# Reading a nanobody interface through its substitutions

The target is a PRD domain-containing protein from Avibacterium: MRLQQQLTFLLQRKLIDEEIVQWMLHIRDHLHTQWHADVESPQVFMLFNHFAMALGRIKRGYAAHPLAQEILAEMQSAVVFPQVFQRHIELMQLIPLAIPDSEQTHFMANIYALSLSQPQILD

The starting nanobody, numbered sequentially along its chain, is: QVQLQESGGGLVQPGGSLRLSCAASGTAFLSFLMGWYRQAPGKERELVASILDDGNAVYAESVEGRFTISRDNVKNTLYLQMNSLKPEDTAMYYCRDYGRNSWGQGTQVTVSS

Structure prediction before any mutation:
Amino acid sequence: MRLQQQLTFLLQRKLIDEEIVQWMLHIRDHLHTQWHADVESPQVFMLFNHFAMALGRIKRGYAAHPLAQEILAEMQSAVVFPQVFQRHIELMQLIPLAIPDSEQTHFMANIYALSLSQPQILD
Amino acid sequence: QVQLQESGGGLVQPGGSLRLSCAASGTAFLSFLMGWYRQAPGKERELVASILDDGNAVYAESVEGRFTISRDNVKNTLYLQMNSLKPEDTAMYYCRDYGRNSWGQGTQVTVSS
Repeated sequence: MRLQQQLTFLLQRKLIDEEIVQWMLHIRDHLHTQWHADVESPQVFMLFNHFAMALGRIKRGYAAHPLAQEILAEMQSAVVFPQVFQRHIELMQLIPLAIPDSEQTHFMANIYALSLSQPQILD
Repeated sequence: QVQLQESGGGLVQPGGSLRLSCAASGTAFLSFLMGWYRQAPGKERELVASILDDGNAVYAESVEGRFTISRDNVKNTLYLQMNSLKPEDTAMYYCRDYGRNSWGQGTQVTVSS
């Protein structure tokens, strides 16, 4: 419910399109059924908002600057990073859009952050 | 524009090995995330393996333990070592650069007795 309201807002503002709405709903279902995430949590809402905004930006031809190199290196050195990477690959399979390297660093950071509050997503 | 060129395919007997290469061209290094896909006749293209710039890799269940993805970030080349090949591995193999959504034209692997 909260995600649908946010997606409607972003759509009305023309920050995303109907295609992105459908991709985000599929991602929510994947997180729920495959990752066992609490998809009504504030942490998942923050992740969804970031992904939707990023996809809209990418479709308009822009990309955020990459995650700071120090932060990326810290994340990649974490014991759980291989599992975070596997989840990232699952999401990349759901999104038929080219995701620039810089945006991928942020996608993985959001998955990593979610795993700190909901470690069951990495089981 | 990044162009990807696969090589190393061929005809091999069951139990044999092949090593595929994918060379990137242009002014950029390999993207952060690279992968190998394959497509058998009459089937959808499927992920075989993916590798991140730090060497972390993910494999399809059907190839885990038999295939090894690797990358050389100095030569900007992606590799797929395929061991213990089976007839089911027969397919056109494609290199993918995820960041640019670029694909190579493919290299044929045929495993036949």

Every structure and effect on binding here is a computed estimate, not a measurement.

## 1. Positions 54, 56 and 58

Take three CDR2 substitutions: D to N at position 54, N to S at position 56 and V to I at position 58. Does predicted binding match, exceed or fall short of the starting design's? It exceeds it, and this variant becomes the baseline.

N54 gives up a hydrogen bond to target Q76, and S56 keeps target F85 but leaves F81. I58 meets the same target residues as valine: F85, Q86 and I89. Binder L47 and L52 lose target Q93 and M108, respectively. The larger isoleucine may fit this greasy helical face better, but no single substitution can take the credit.

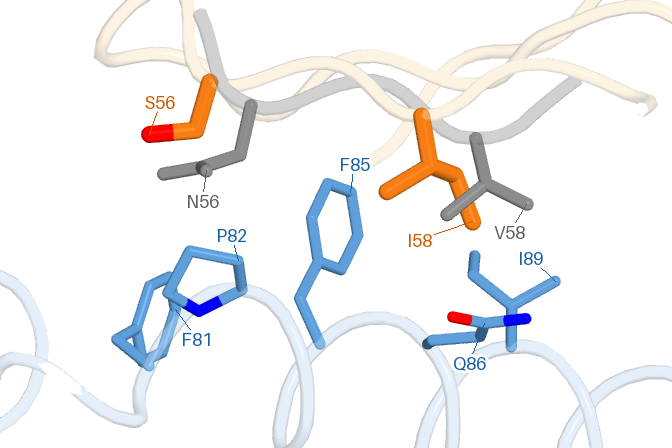
V to I at position 58 and N to S at position 56, near target F81, F85, Q86 and I89, with old side chains gray, new ones orange and target residues blue. The close-ups each come from a single predicted structure, whose polar contacts are dashed; only those that persist from model to model count as bonds in the text.

## 2. Position 50

What does S to I at position 50 do to predicted binding strength? It drops sharply.

This CDR2 serine rests against target I89. A hydrophobic partner seems natural there, yet the variant has no reliable placement on the target. Perhaps the space admits only a small side chain.

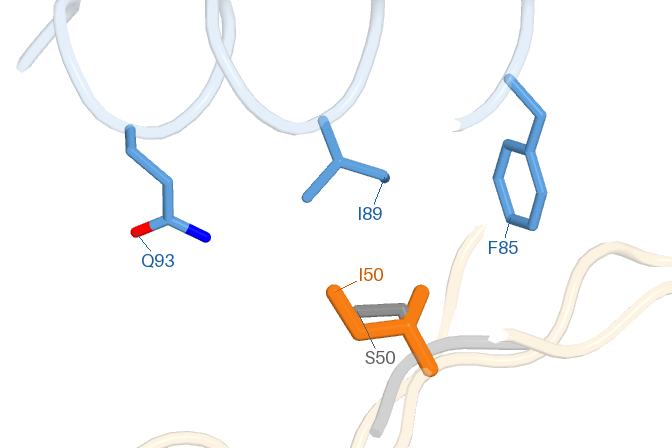
S to I at position 50, near target F85, I89 and Q93.

## 3. Position 33

Is L to P at position 33 a predicted improvement on the baseline? No, it is a long step backward.

The CDR1 leucine lies against target F85, I89 and Q104. With proline, the arrangement of the complex becomes uncertain. Proline shortens the side chain and constrains the backbone, which may distort the loop.

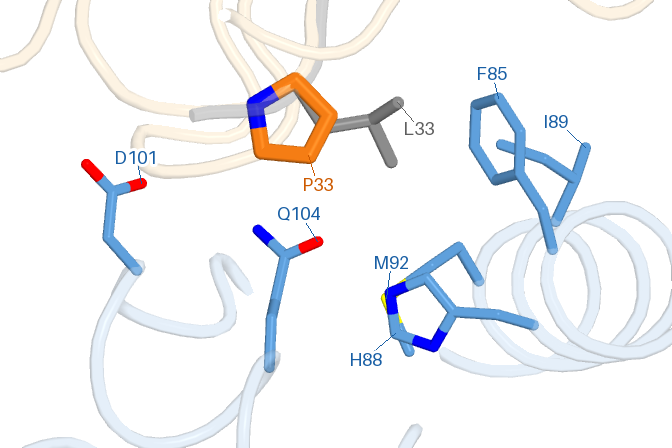
L to P at position 33, overlaid on the baseline's pose, near target F85, I89 and Q104.

## 4. Position 101

Does N to S at position 101 weaken predicted binding? No, it looks unaffected, and the baseline keeps asparagine.

This CDR3 asparagine leans on A98 in a target loop, which serine only grazes. Meanwhile, a backbone hydrogen bond appears between binder Y98 and target I99. The changes may offset each other, or the asparagine may contribute little.

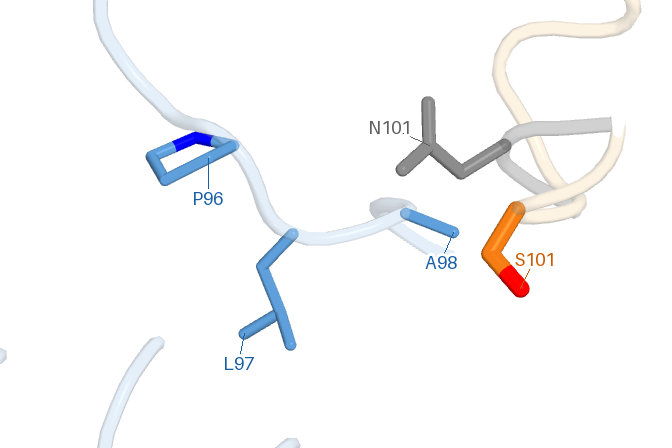
N to S at position 101, near target P96, L97 and A98.

## 5. Position 99

With G to L at position 99, does modelled binding hold, rise or fall? It falls far below the baseline.

The CDR3 glycine skims the target's loop from A98 to P100, along with D101 and Q104. Leucine leaves the binding mode unresolved. Having no side chain may be what lets CDR3 approach so closely.

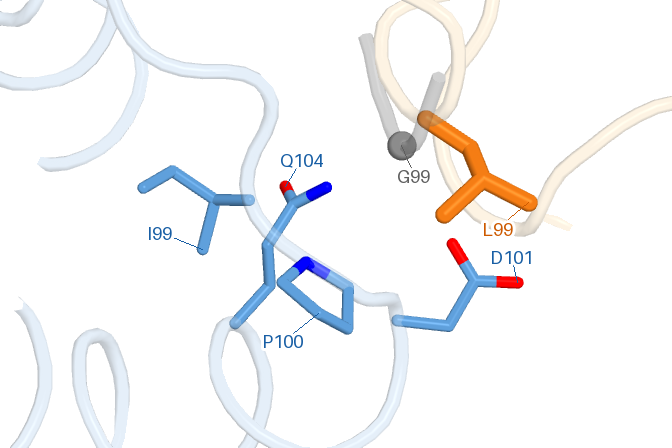
G to L at position 99, near target I99, P100, D101 and Q104.

## 6. Position 101

How does N to W at position 101 affect expected binding strength? It decreases greatly.

Tryptophan extends the contact from target A98 to P96 and L97, so the contacts alone do not explain the loss. Its bulk may be awkward beside this loop. Touching more of the target need not mean fitting better.

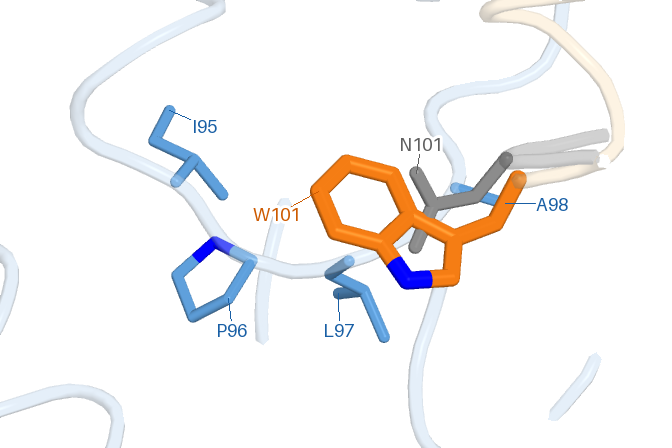
N to W at position 101, near target P96, L97 and A98.

## 7. Position 56

Does S to W at position 56 improve on the baseline's predicted binding? No, it is much worse.

Serine sits against target F85, whereas tryptophan lies on F81 and P82. An aromatic ring suits those neighbors chemically, but this one may be too large to settle beside F85.

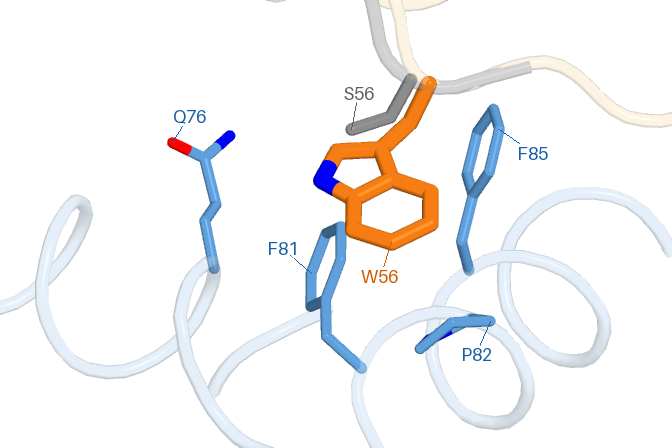
S to W at position 56, near target F81, P82 and F85.

## 8. Position 50

Is S to K at position 50 expected to weaken binding? Yes, severely.

Serine's contact with target I89 gives way to a complex that cannot be modelled with confidence. Lysine brings a charge toward a hydrophobic surface, but uncharged isoleucine also fares badly, so size is the likelier common cause.

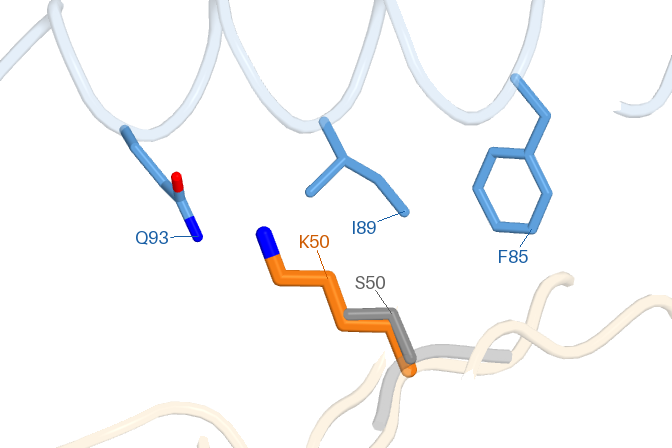
S to K at position 50, near target F85, I89 and Q93.

## 9. Positions 32, 33 and 56

Combine F to Y at position 32, L to F at position 33 and S to T at position 56. Does predicted binding match, exceed or trail the baseline's? It trails far behind.

In the baseline, binder F32 makes a backbone hydrogen bond to target D101 and nestles against D101, Q104, T105 and M108. Binder L33 and S56 both meet target F85. The variant finds no dependable orientation. All three side chains grow, so crowding is plausible, but we cannot single out a culprit.

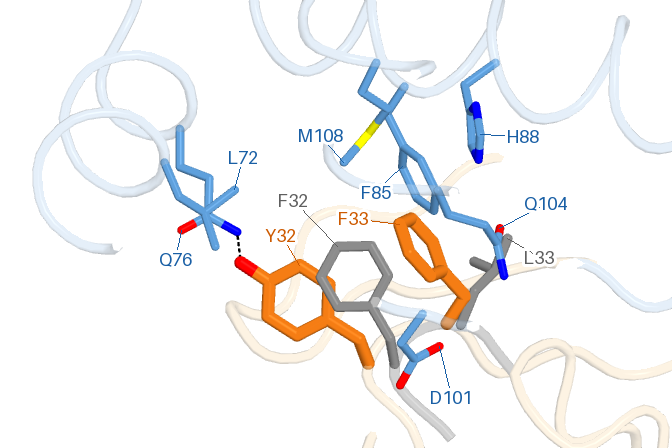
L to F at position 33 and F to Y at position 32, near target F85, D101, Q104 and M108.

## 10. Position 58

What is the effect of I to R at position 58 on computed binding strength? It decreases steeply.

Isoleucine covers target F85, Q86 and I89, while arginine makes no lasting contact. Binder L33 also loses target I89, and binder Y98 loses target M92. A long, charged side chain probably suits this largely nonpolar patch poorly and unsettles the wider interface.

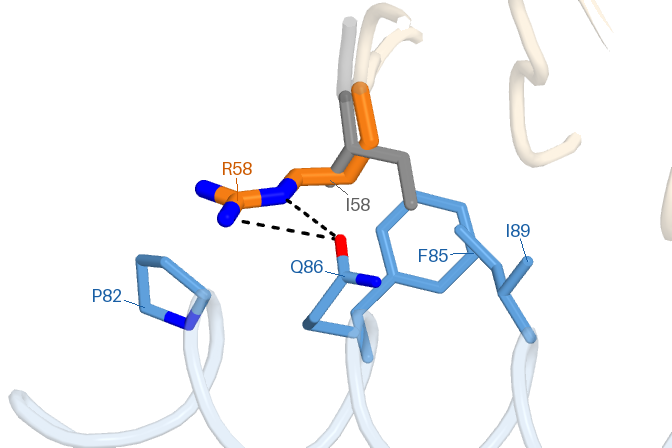
I to R at position 58, near target F85, Q86 and I89.

## 11. Position 33

Is L to V at position 33 an improvement in predicted binding? No, it is on par, and leucine stays.

Valine keeps target F85 but no longer reaches I89 or Q104, and binder S56 slips off F85. That these losses cost so little suggests a compact, branched hydrophobe is enough here.

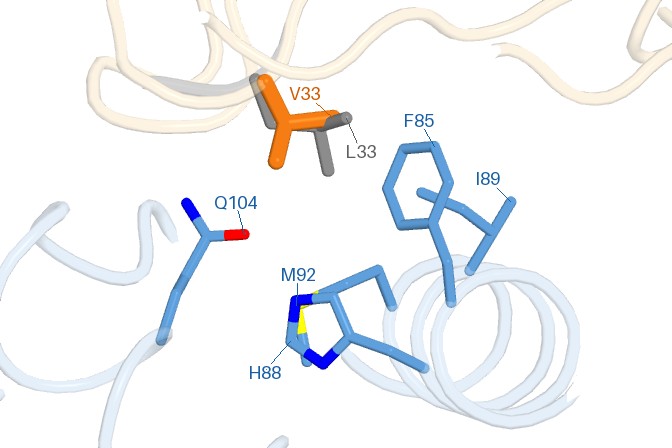
L to V at position 33, near target F85, I89 and Q104.

## 12. Position 33

Does L to M at position 33 weaken modelled binding? Yes, by a wide margin.

Methionine keeps target F85 and trades I89 and Q104 for H88. Valine loses those same partners without harm, so their loss is an unlikely explanation. The longer, more flexible chain may simply fit badly.

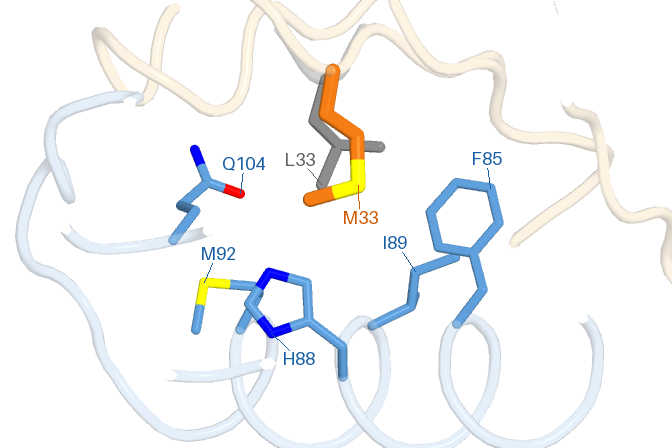
L to M at position 33, near target F85, H88, I89 and Q104.

## 13. Position 98

Is Y to F at position 98 predicted to retain, exceed or fall short of the baseline's binding? It exceeds it, and the substitution joins the baseline.

In CDR3, tyrosine contacts target I89 and M92. Phenylalanine keeps M92 alone, while binder framework residue L47 regains target Q93. Removing the hydroxyl may spare a polar group from an unfavorable nonpolar setting.

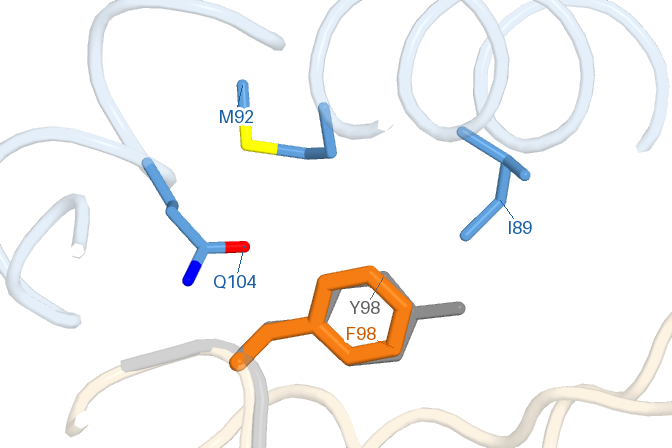
Y to F at position 98, near target I89, M92 and Q104.

## 14. Position 96

How does R to L at position 96 change predicted binding strength? It decreases drastically.

This CDR3 arginine only brushes target M92, yet with leucine the nanobody has no convincing placement. So slight a contact does not explain the result. Arginine may help support the binder's own loop.

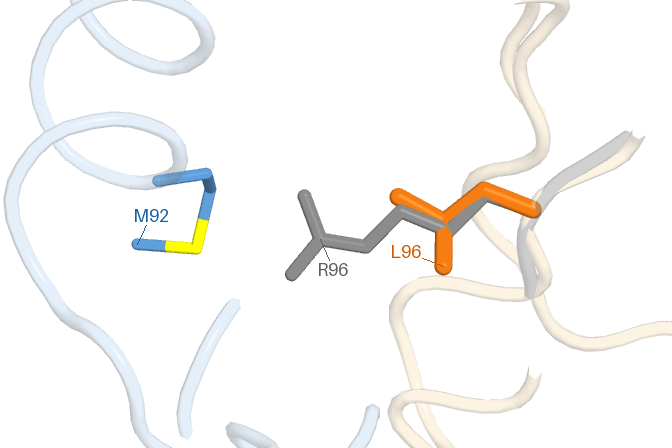
R to L at position 96, overlaid on the baseline's pose, near target M92.

## 15. Position 101

Is N to G at position 101 a predicted improvement over the baseline? Yes, and glycine is carried forward.

The contact with target A98 fades, and binder I58 loses target I89, so added packing is not the reason. Serine is neutral here and tryptophan costly. Glycine may help through its minimal size and its freedom to adopt unusual backbone angles.

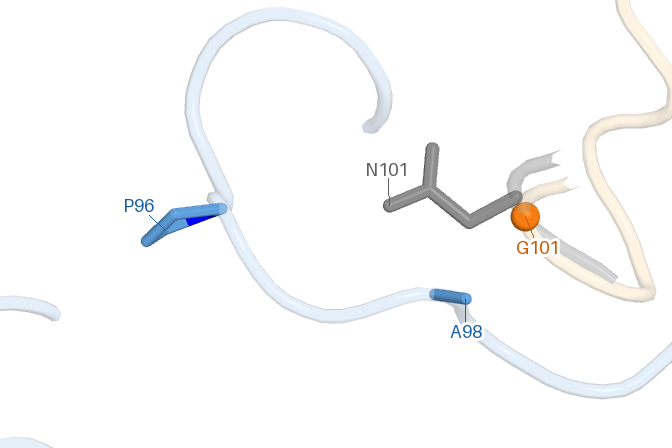
N to G at position 101, near target P96 and A98.

## 16. Position 98

Does F to H at position 98 weaken expected binding? Yes, it does.

Phenylalanine presses on target M92, whereas histidine only grazes M92, A98, I99 and Q104. Binder S50 and I58 pick up target I89, but binder L47 loses target Q93. Together with the tyrosine result, this suggests a preference for a wholly nonpolar ring.

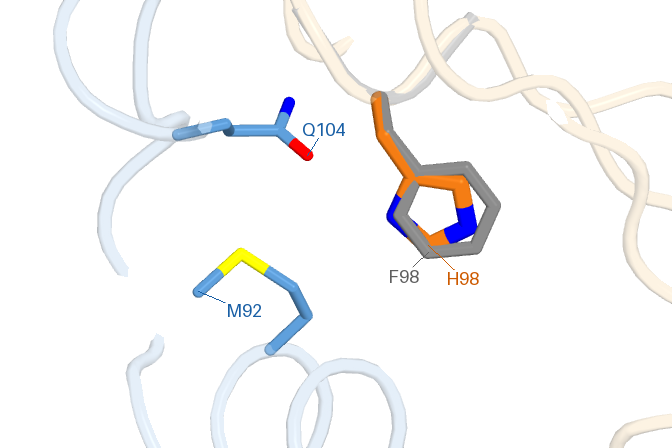
F to H at position 98, near target M92 and Q104.

## 17. Positions 33, 50 and 56

Now combine L to V at position 33, S to L at position 50 and S to L at position 56. Does computed binding hold, rise or fall? It falls a long way.

In the baseline, all three residues lie near target F85, with S50 only lightly touching F85 and I89. The variant's orientation is uncertain. Valine alone was tolerated on an earlier baseline, while enlarging either serine was costly. The new leucines are therefore the suspects, though neither is tested alone.

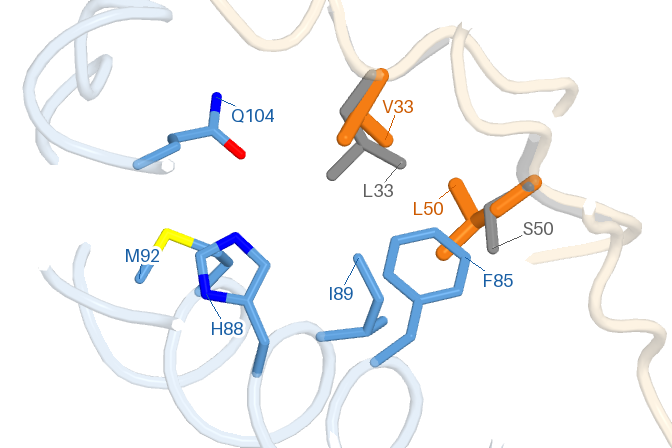
L to V at position 33 and S to L at position 50, near target F85, I89 and M92.

## 18. Position 51

What does I to Y at position 51 do to modelled binding strength? It decreases sharply.

Both residues make only glancing contact with target F85, so the interface offers no explanation. This CDR2 position usually points into a nanobody's core, where tyrosine could disturb the loop's support.

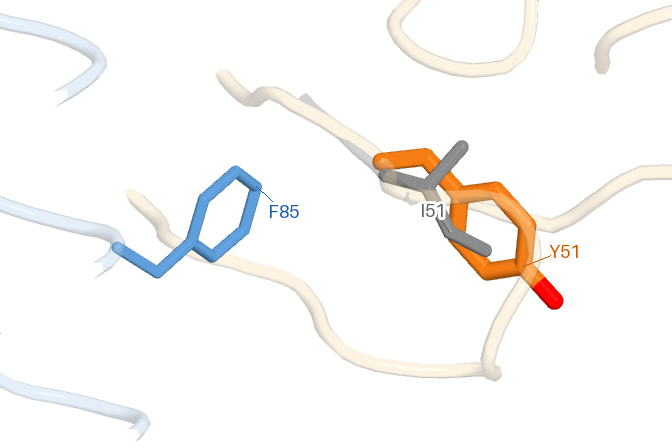
I to Y at position 51, near target F85.

## 19. Position 99

Does G to W at position 99 improve on the baseline's predicted binding? No, it is a large step backward.

Glycine's close approach to target A98 through D101 and Q104 is replaced by an unresolved binding mode, as with leucine. Both results suggest little room for a bulky side chain.

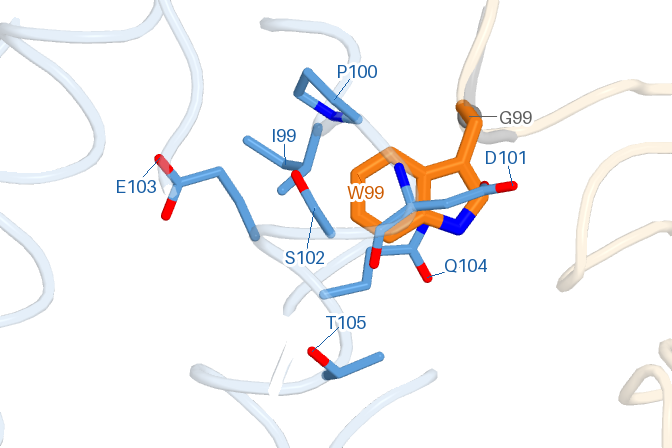
G to W at position 99, overlaid on the baseline's pose, near target I99, P100, D101 and Q104.

## What the target wants

The best design comes from trial 15 and carries N54, S56, I58, F98 and G101. Its modelled interface is confident, and it is predicted to bind far better than the starting design.

Its sequence is: QVQLQESGGGLVQPGGSLRLSCAASGTAFLSFLMGWYRQAPGKERELVASILDNGSAIYAESVEGRFTISRDNVKNTLYLQMNSLKPEDTAMYYCRDFGRGSWGQGTQVTVSS

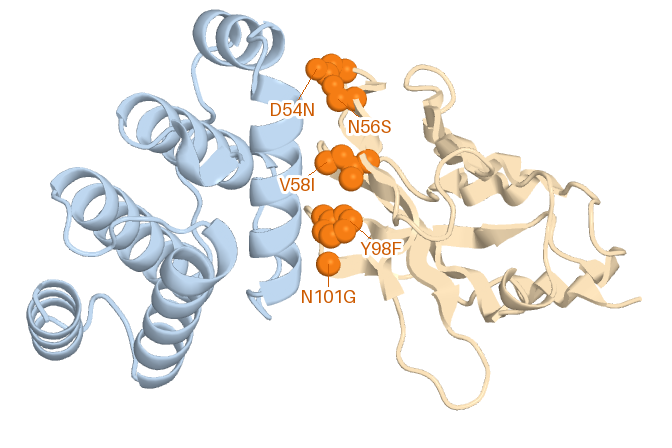
The final complex, with the target pale blue, the binder pale orange and side chains that differ from the start as orange spheres.

The predictions favor closely fitted hydrophobic contacts on the target's helices. Binder L33, L52, S56 and I58 surround target F85, with L33 also reaching target I89 and Q104. Binder F32 lies against target D101, Q104, T105 and M108, and its backbone hydrogen-bonds to D101. Binder F98 covers target M92, and binder L47 meets target Q93.

On the binder, they favor leucine or valine at 33, a branched hydrophobe at 58 and phenylalanine over more polar rings at 98. Small residues fare best elsewhere: serine at 50 and 56, and glycine at 99 and 101. Binder I51 and R96 appear worth keeping despite their faint contacts.

The predictions argue against bulk at those small positions, arginine at 58, and proline or methionine at 33. Against this target, fit appears to matter more than how much surface a side chain touches.